# Redesigning a nanobody against bacterial single-stranded DNA-binding protein

The target, bacterial single-stranded DNA-binding protein: MNINQLVVAGRLTKDAENSQTQKGTSMSKFRLAVNDRRNDDTLFLNVLCFGKMAEALGPHLNKGLLVGVQGKLKIDDYEDKEGVKRTSVCVMADDISLGPKNGDGASKSKSSESSDESVPF

The starting nanobody, numbered sequentially along its chain: QVQLVESGGGLVQAGGSLRLSCAASGSIGGLNIMGWYRQAPGKQRELVAAINSGGGTLYADSVKGRFTISRDNAKNTVYLQMNSLKPGDTAVYYCNLERYFFDYIRDYWGQGTQVTVSS

A model of the two together, with the target as the first chain:
């Protein structure tokens, strides 16, 4: 059984960082603040996406925008080039839905052409 | 920490076939792309083919239809099946692994394996 799915909604803490891999694949990364109203607490999640979704949505992923993210949780241990052990935790986005831009009732801009792009390219 | 070991290069006549293998030692979980670059004498290294951890592939135009990349995630191994080889395919072929983390990209290169296609 292979189940790894995470669905969250939150607001960007900063504008997304948009870049390309060495192979020319678009990459967008950002951090969400996800409120837990039961505990008056905030969960911070790193989100990474690649490909057509990153290319199409990256320029629109600005600080404060409400987004919904469906994707896969990735937790990776690695050693950097200085030999320091590190842990990377992020959501690999399969789909991103843009919420209204601080507006009430404004139609959200949804890039529903995004495919399942949970890996680079 | 991670090392790439290539095998399968050699001398082959035009029209022949070779299969390259590249095995990654160590843990390479998470998002990654494995692939092959080649460099002929006096030329720049060029991408030949790449395959991501989810099975998506990318090929240089010069090899489409002749080369097939595949991977075995359980063995952390990538394969390049090279068919209908031409003298122009003569080069040193380098395995590449690119690992993606949220705030860091780490890549690794093999030592290269010579492929020589005689006419």
């Amino acid at each position: 059984m292979n189940i790894n799915q995470l669905v969250v909604a939150g607001r960007l803490t900063k504008d997304a960082e948009n870049s390309q891999t060495q192979k020319g694949t678009s990459m967008s990364k950002f951090r969400l603040a996800v409120n837990d109203r039961r505990n008056d607490d905030t969960l911070f999640l790193n989100v990474l996406c690649f490909g057509k979704m990153a290319e199409a949505l990256g320029p629109h992923l600005n600080k404060g925008l409400l987004v919904g993210v469906q994707g896969k949780l990735k937790i990776d241990d690695y050693e950097d080039k200085e030999g320091v052990k590190r842990t990377s935790v992020c959501v690999m986005a399969d789909d991103i839905s843009l919420g209204p831009k601080n507006g009430d009732g404004a139609s959200k801009s949804k890039s529903s052409e995004s495919s399942d792009e949970s890996v680079p390219f | 920490q991670v090392q790439l070991v290539e095998s399968g290069g050699g001398l082959v006549q035009a029209g022949g076939s070779l299969r390259l293998s590249c095995a990654a030692s160590g843990s390479i979980g998470g998002l990654n792309i494995m692939g092959w670059y080649r460099q002929a004498p006096g030329k720049q290294r060029e991408l030949v083919a790449a395959i991501n951890s989810g099975g998506g592939t990318l090929y240089a135009d010069s090899v489409k239809g002749r080369f097939t990349i595949s991977r075995d995630n359980a063995k952390n191994t990538v394969y390049l099946q090279m068919n209908s080889l031409k003298p122009g395919d003569t080069a040193v072929y380098y395995c590449n692994l690119e690992r993606y983390f949220f705030d860091y990209i780490r890549d690794y290169w093999g030592q290269g394996t010579q492929v020589t296609v005689s006419s």

All structures and binding effects here are computed rather than measured, so they may be mistaken.

## Step 1: L31V/A50T/F102L

L31V/A50T/F102L ranks worse than the starting nanobody. The substitutions touch CDR1, CDR2 and CDR3, the binder's three recognition loops. Neither sequence can be placed reliably on the target, so contacts cannot explain the difference. The start remains the template, meaning the best design so far, on which the next step builds.

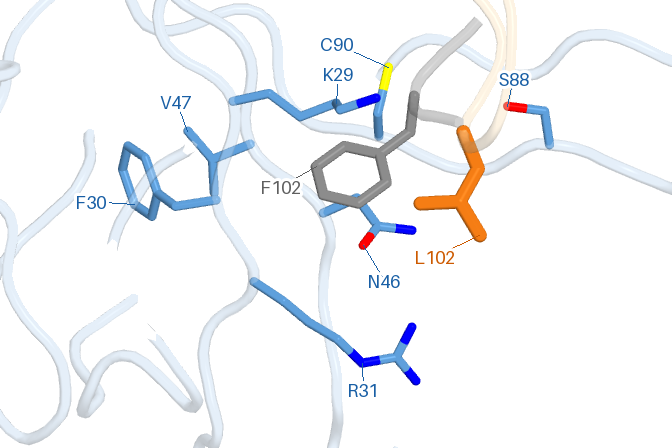
F102L, with the old side chain in gray, the new one in orange and target residues including K29, F30 and N46 in blue. The close-ups each come from a single predicted structure, whose polar contacts are dashed; the text goes by what most predictions agree on, which may be fewer bonds.

## Step 2: I33E

I33E makes a better predicted binder and becomes the template. The nanobody now has a well-defined position on the target. Its new CDR1 glutamate hydrogen-bonds to target T21 and T25 and lies against target K23 and F50. A carboxylate can accept hydrogen bonds from threonine hydroxyls, which isoleucine's side chain cannot, and this probably helps anchor the loop.

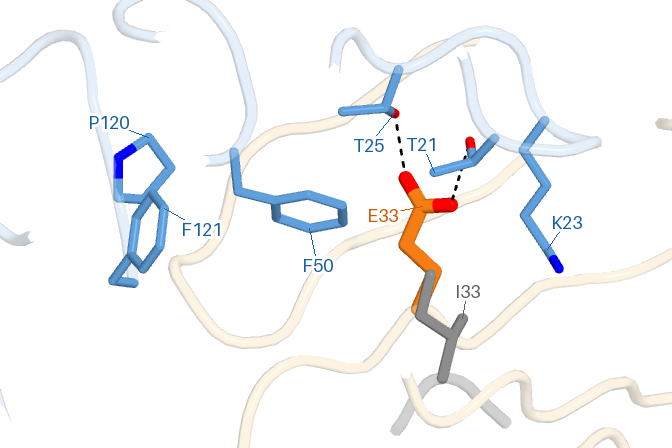
I33E beside target T21, K23, T25 and F50.

## Step 3: G29S

With G29S, the ranking is essentially unchanged. The CDR1 glycine has no consistent partner, while serine hydrogen-bonds to target D76. That bond may merely replace one with water, leaving little net gain. The template keeps its glycine.

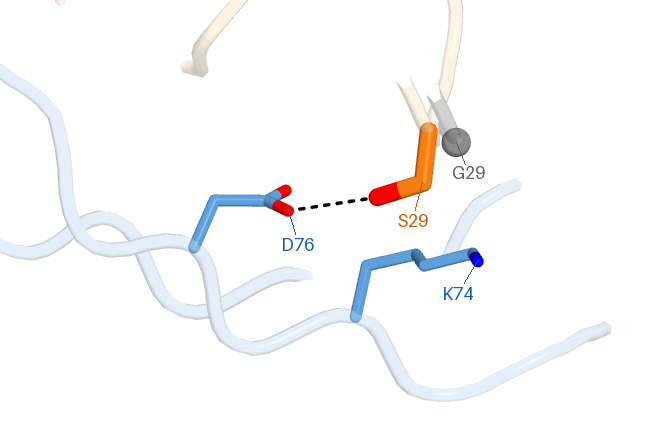
G29S near target K74 and D76.

## Step 4: L31D/N96D/F102V

The predicted effect of L31D/N96D/F102V is strongly negative. In the template, binder L31 rests on a hydrophobic patch formed by target L48, F50 and M92. In CDR3, binder N96 hydrogen-bonds to target K23, and binder F102 lies against target K29, F30, N46 and V47.

The variant has no dependable placement. Putting a charge on the hydrophobic patch and shrinking the aromatic side chain are both plausible causes, though neither is tested alone.

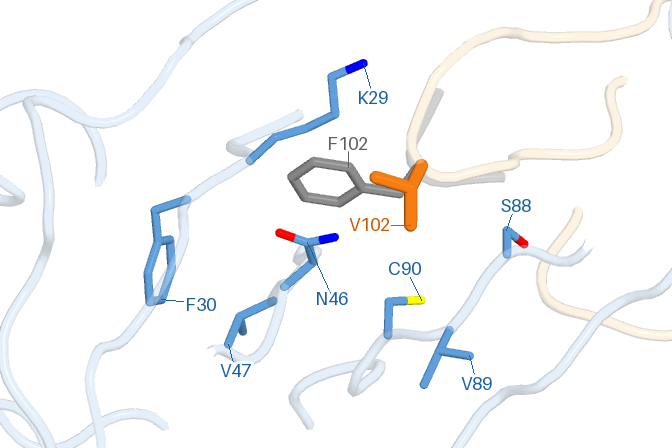
F102V among target K29, F30, N46 and V47.

## Step 5: G30S

G30S ranks level with the template and is not kept. Glycine and serine alike only graze target K74 and M92. Nearby, binder L31 trades target L48 for K74, and binder N52 leaves target F50, a reshuffle with no apparent net benefit.

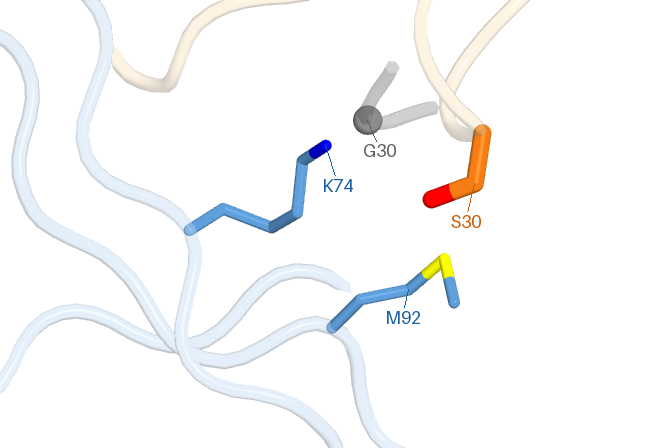
G30S next to target K74 and M92.

## Step 6: L31I/E33Q/A50Y

L31I/E33Q/A50Y ranks far lower, and its position on the target becomes uncertain. Glutamine can still form hydrogen bonds, but lacks the negative charge that binder E33 holds near target K23. Binder A50 in CDR2 touches that same lysine, so a tyrosine could crowd it. Isoleucine also changes the shape offered to the hydrophobic patch, and these effects cannot be separated here.

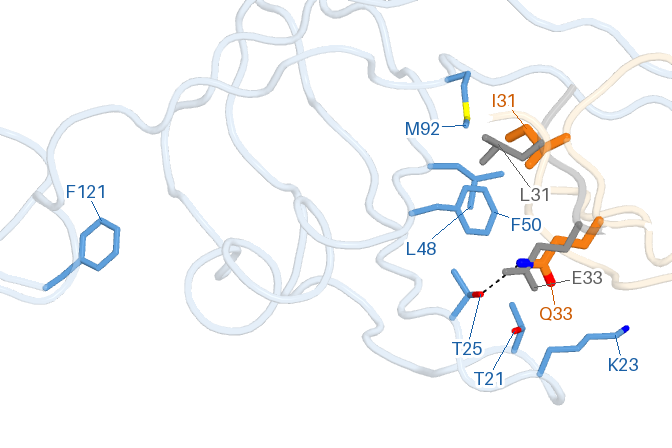
L31I and E33Q with target T21, K23, T25, L48, F50 and M92.

## Step 7: L31I

On its own, L31I has a neutral predicted effect, and the template stays as it is. Isoleucine keeps leucine's contacts with target F50 and M92 while exchanging target L48 for K74. Binder N52 again slips off target F50. This tolerance suggests that the drop in step 6 involves E33Q, A50Y or both.

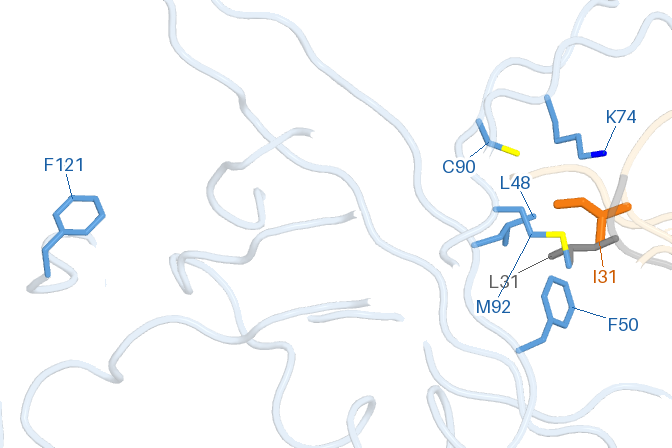
L31I amid target L48, F50, K74 and M92.

## Step 8: A50W/G56I/E98Y

A50W/G56I/E98Y is a poorer predicted binder. In the template, E98 in CDR3 touches target Q22 and forms a salt bridge with target K23. Tyrosine keeps the former contact but cannot supply the charge. Binder W50 still touches the lysine, and binder position 56 stays out of steady contact.

The nanobody also shifts, gaining hydrogen bonds to target Q22 and S88 while giving up some packing on target K23, F50 and Y78. The missing salt bridge and the tryptophan's bulk may both contribute.

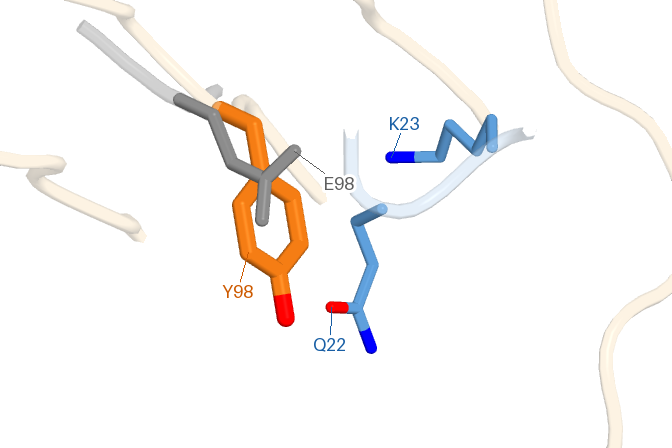
E98Y beside target Q22 and K23.

## Step 9: E33L/G56R

E33L/G56R ranks far worse, with no clear binding arrangement. Leucine cannot make the glutamate's hydrogen bonds to target T21 and T25, and it resembles the isoleucine of the start. That is the likelier explanation, since binder G56 has no regular contact to lose, although the added arginine could do harm of its own.

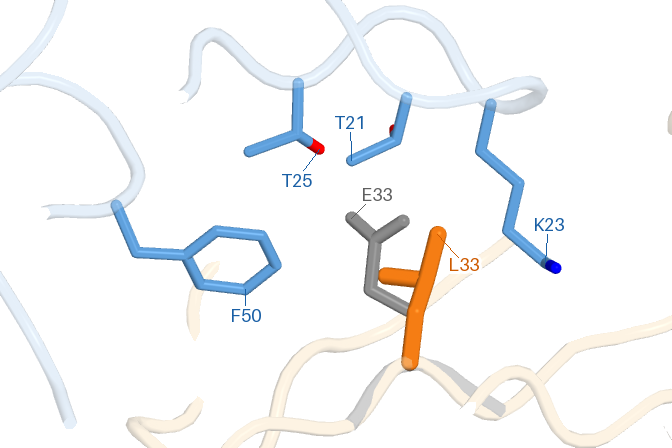
E33L laid onto the template's pose, near target T21, K23, T25 and F50.

## Step 10: G35E/A50Q/N52W

For G35E/A50Q/N52W, the predicted effect is large and negative. In the template, binder G35 just brushes target K23, binder A50 sits against that lysine, and binder N52 meets target F50. All three grow, and the variant no longer settles into a reliable pose. Crowding is a reasonable guess: even a complementary charge near a lysine needs room to fit.

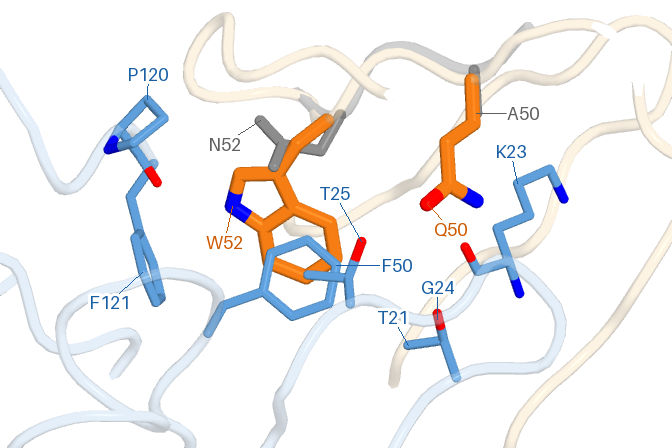
N52W and A50Q overlaid on the template's pose, with target K23, T25 and F50.

## Step 11: E33V/G55Y/Y100S

E33V/G55Y/Y100S is a much poorer predicted binder, and its placement is unresolved. Valine removes the group that hydrogen-bonds to target T21 and T25. Serine removes the CDR3 ring that covers target T21, M27 and F50. Either loss could be costly, while the role of tyrosine at binder position 55, previously out of steady contact, is unknown.

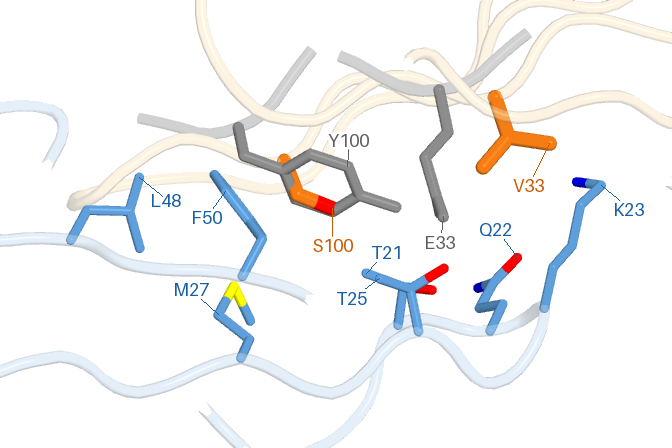
Y100S and E33V near target T21, T25, M27 and F50.

## Step 12: F101Y

F101Y ranks about the same and is set aside. Either ring at this CDR3 position lies against target D76, Y78 and S88, and the added hydroxyl finds no new partner. Elsewhere, binder F102 gains target C90, while binder L47 and N52 lose target K23 and F50, respectively.

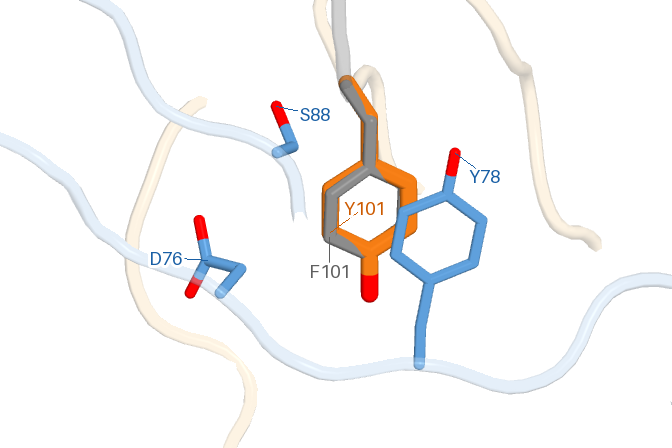
F101Y alongside target D76, Y78 and S88.

## Step 13: N52G/N96F/Y104G

N52G/N96F/Y104G ranks lower than the template. Before the change, binder N52 touches target F50, binder N96 hydrogen-bonds to target K23, and binder Y104 rests on target Y78 and D80. None of the replacements holds a lasting contact.

Target K23 also loses its salt bridge to binder E98 and its packing with binder L47. Disruption around this lysine may therefore account for part of the decline.

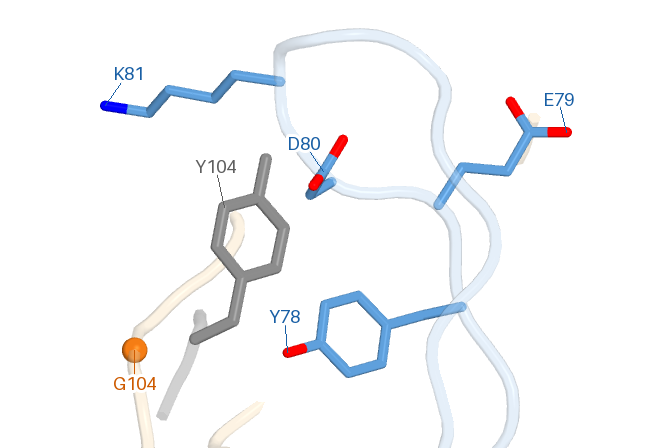
Y104G near target Y78, E79, D80 and K81.

## Step 14: G56S/N96L/Y100N

The predicted effect of G56S/N96L/Y100N is negative, and no trustworthy pose emerges. Leucine cannot reproduce binder N96's hydrogen bond to target K23, and asparagine offers much less surface than tyrosine to target T21, M27 and F50. Both are stronger suspects than the serine, which replaces a glycine with no steady partner.

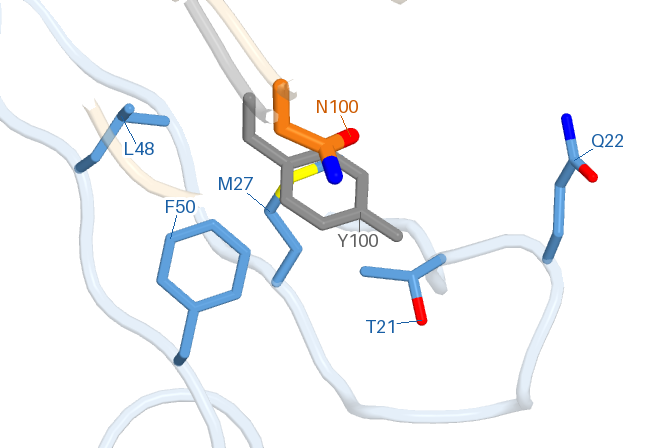
Y100N with target T21, M27 and F50.

## Step 15: Y100F/F102W/Y104D

Y100F/F102W/Y104D ranks higher, and all three CDR3 substitutions join I33E in the template. Binder W102 preserves the backbone hydrogen bonds to target K29 and S88. Its larger ring system stays on target K29, F30 and N46, leaving V47 and reaching R31 and L48.

Binder F100 holds target T21 and F50 but lets go of M27. Binder D104 keeps target Y78 and loses D80, while binder R106 also comes to rest on that tyrosine. The tryptophan's broader reach is an appealing explanation, but the gain can only be assigned to the trio.

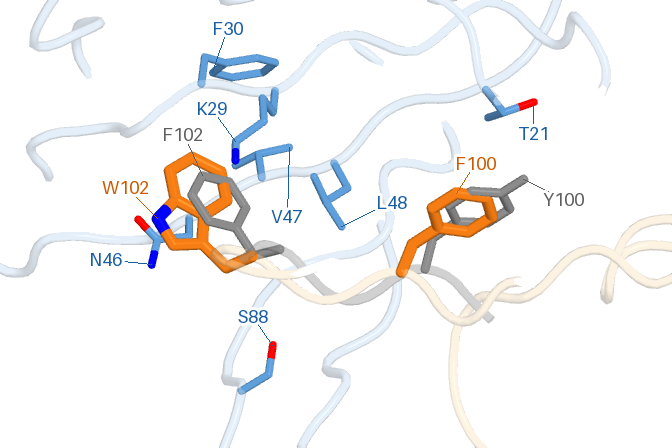
F102W and Y100F among target T21, K29, F30, N46, L48 and S88.

## Step 16: G30N

G30N makes no appreciable difference to the ranking and is not adopted. Where glycine only skims target K74 and D76, asparagine presses against both and adds backbone and side-chain hydrogen bonding to D76. Meanwhile, binder L31 loses target L48 and binder R106 loses target Y78, which may cancel the local gain.

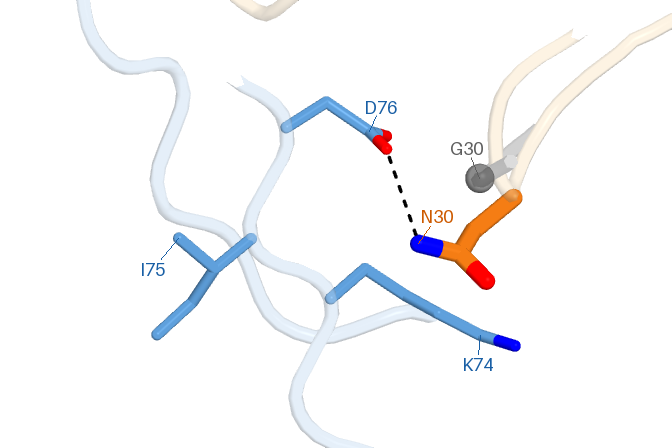
G30N beside target K74, I75 and D76.

## Step 17: L31I/R106V

L31I/R106V is an equivalent predicted binder, so the template is unchanged. Isoleucine covers target L48, F50 and M92 just as leucine does. Valine in CDR3 stays on target Y78, but gives up arginine's contact with target D80 and its hydrogen bond to the backbone of target E79. A new hydrogen bond from binder D104 to target Y78 may compensate.

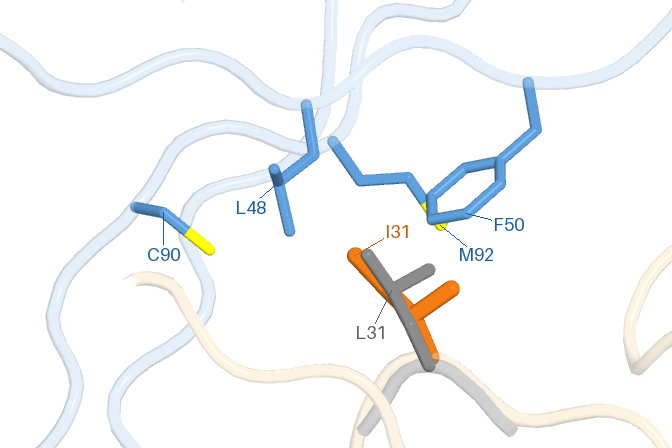
L31I with target L48, F50, C90 and M92.

## Step 18: L31I/F101Y

Together, L31I/F101Y rank better, and both enter the template. Binder I31 retains target L48, F50 and M92 and adds K74, while binder Y101 keeps target D76, Y78 and S88. Binder F100 picks up target M27, and binder R106 leaves target Y78.

Each substitution is neutral alone on the earlier template, in steps 7 and 12. The benefit may depend on their pairing or on the remodelled CDR3, and the contacts do not settle which.

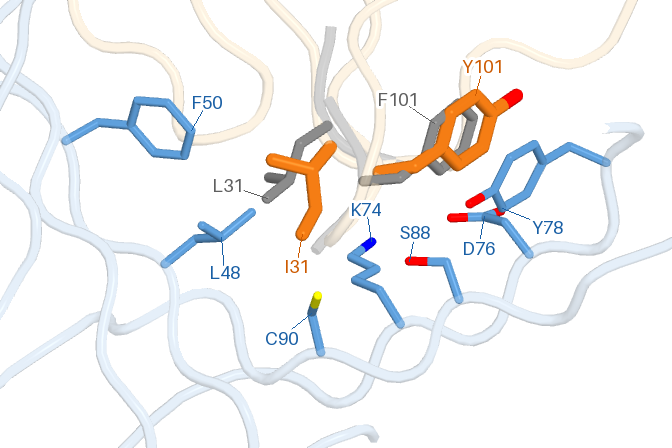
L31I and F101Y near target L48, F50, K74, D76, Y78 and S88.

## Step 19: N52L

N52L has a positive predicted effect and is carried forward. In the template, this CDR2 asparagine has no persistent contact, whereas leucine nestles against target T25 and F50. Similar in size but nonpolar, leucine probably suits the phenyl ring and threonine's methyl group better. Tryptophan and glycine appear here only alongside other substitutions, so their individual effects remain unknown.

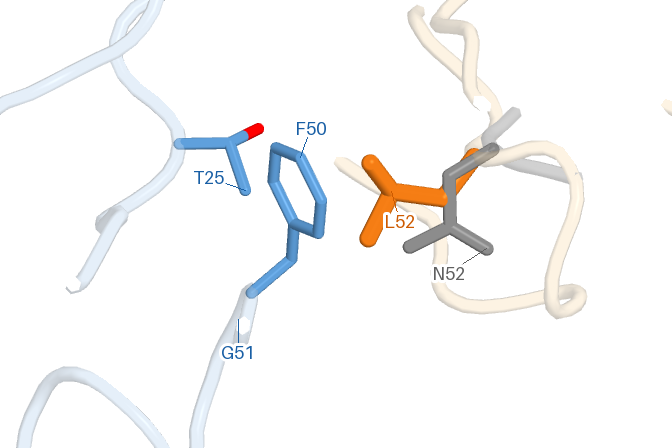
N52L next to target T25, F50 and G51.

## The resulting design: L31I/I33E/N52L/Y100F/F101Y/F102W/Y104D

The design from step 19 is the best overall. It ranks far better than the start, and its interface is modelled with confidence.

Its sequence: QVQLVESGGGLVQAGGSLRLSCAASGSIGGINEMGWYRQAPGKQRELVAAILSGGGTLYADSVKGRFTISRDNAKNTVYLQMNSLKPGDTAVYYCNLERFYWDDIRDYWGQGTQVTVSS

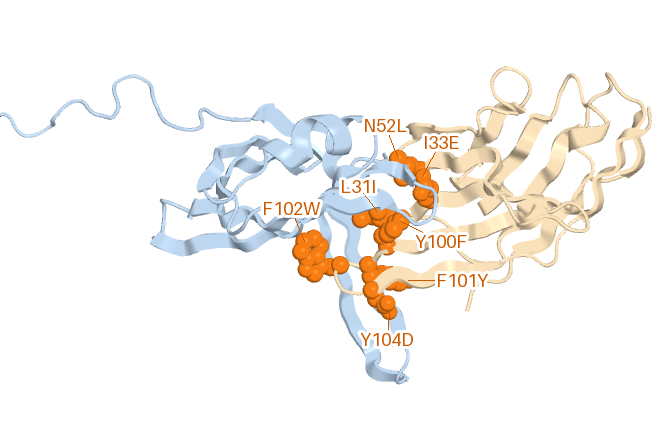
The whole final complex, with the target in pale blue, the binder in pale orange and side chains that differ from the start as orange spheres.

## What this target wants from a binder

The predictions favor a polar anchor around target T21, K23 and T25. Glutamate at binder position 33 has the clearest support, since introducing it alone yields a defined pose. Binder N96 and E98 offer the lysine a hydrogen bond and a salt bridge, while the binder's small A50 and framework residues Y37 and L47 surround it.

Around target F50, they favor nonpolar side chains: isoleucine or leucine at binder position 31, leucine at 52 and an aromatic ring at 100. More aromatics extend the modelled interface along CDR3. Binder Y101 meets target D76, Y78 and S88, and binder W102 lies across target K29, F30, N46, L48 and C90 while hydrogen-bonding through the backbone. Near target Y78, binder positions 104 and 106 appear more tolerant of change.

The changes to avoid are inferred from combined substitutions, so they are less certain. Designs rank lower when they replace binder E33, N96 or E98, add bulk around target K23, put a charge at binder position 31, or remove the ring at binder position 100 or 102. Extra hydrogen bonds to target D76 from binder positions 29 and 30 bring no predicted gain, so an added contact alone is a weak reason to keep a substitution.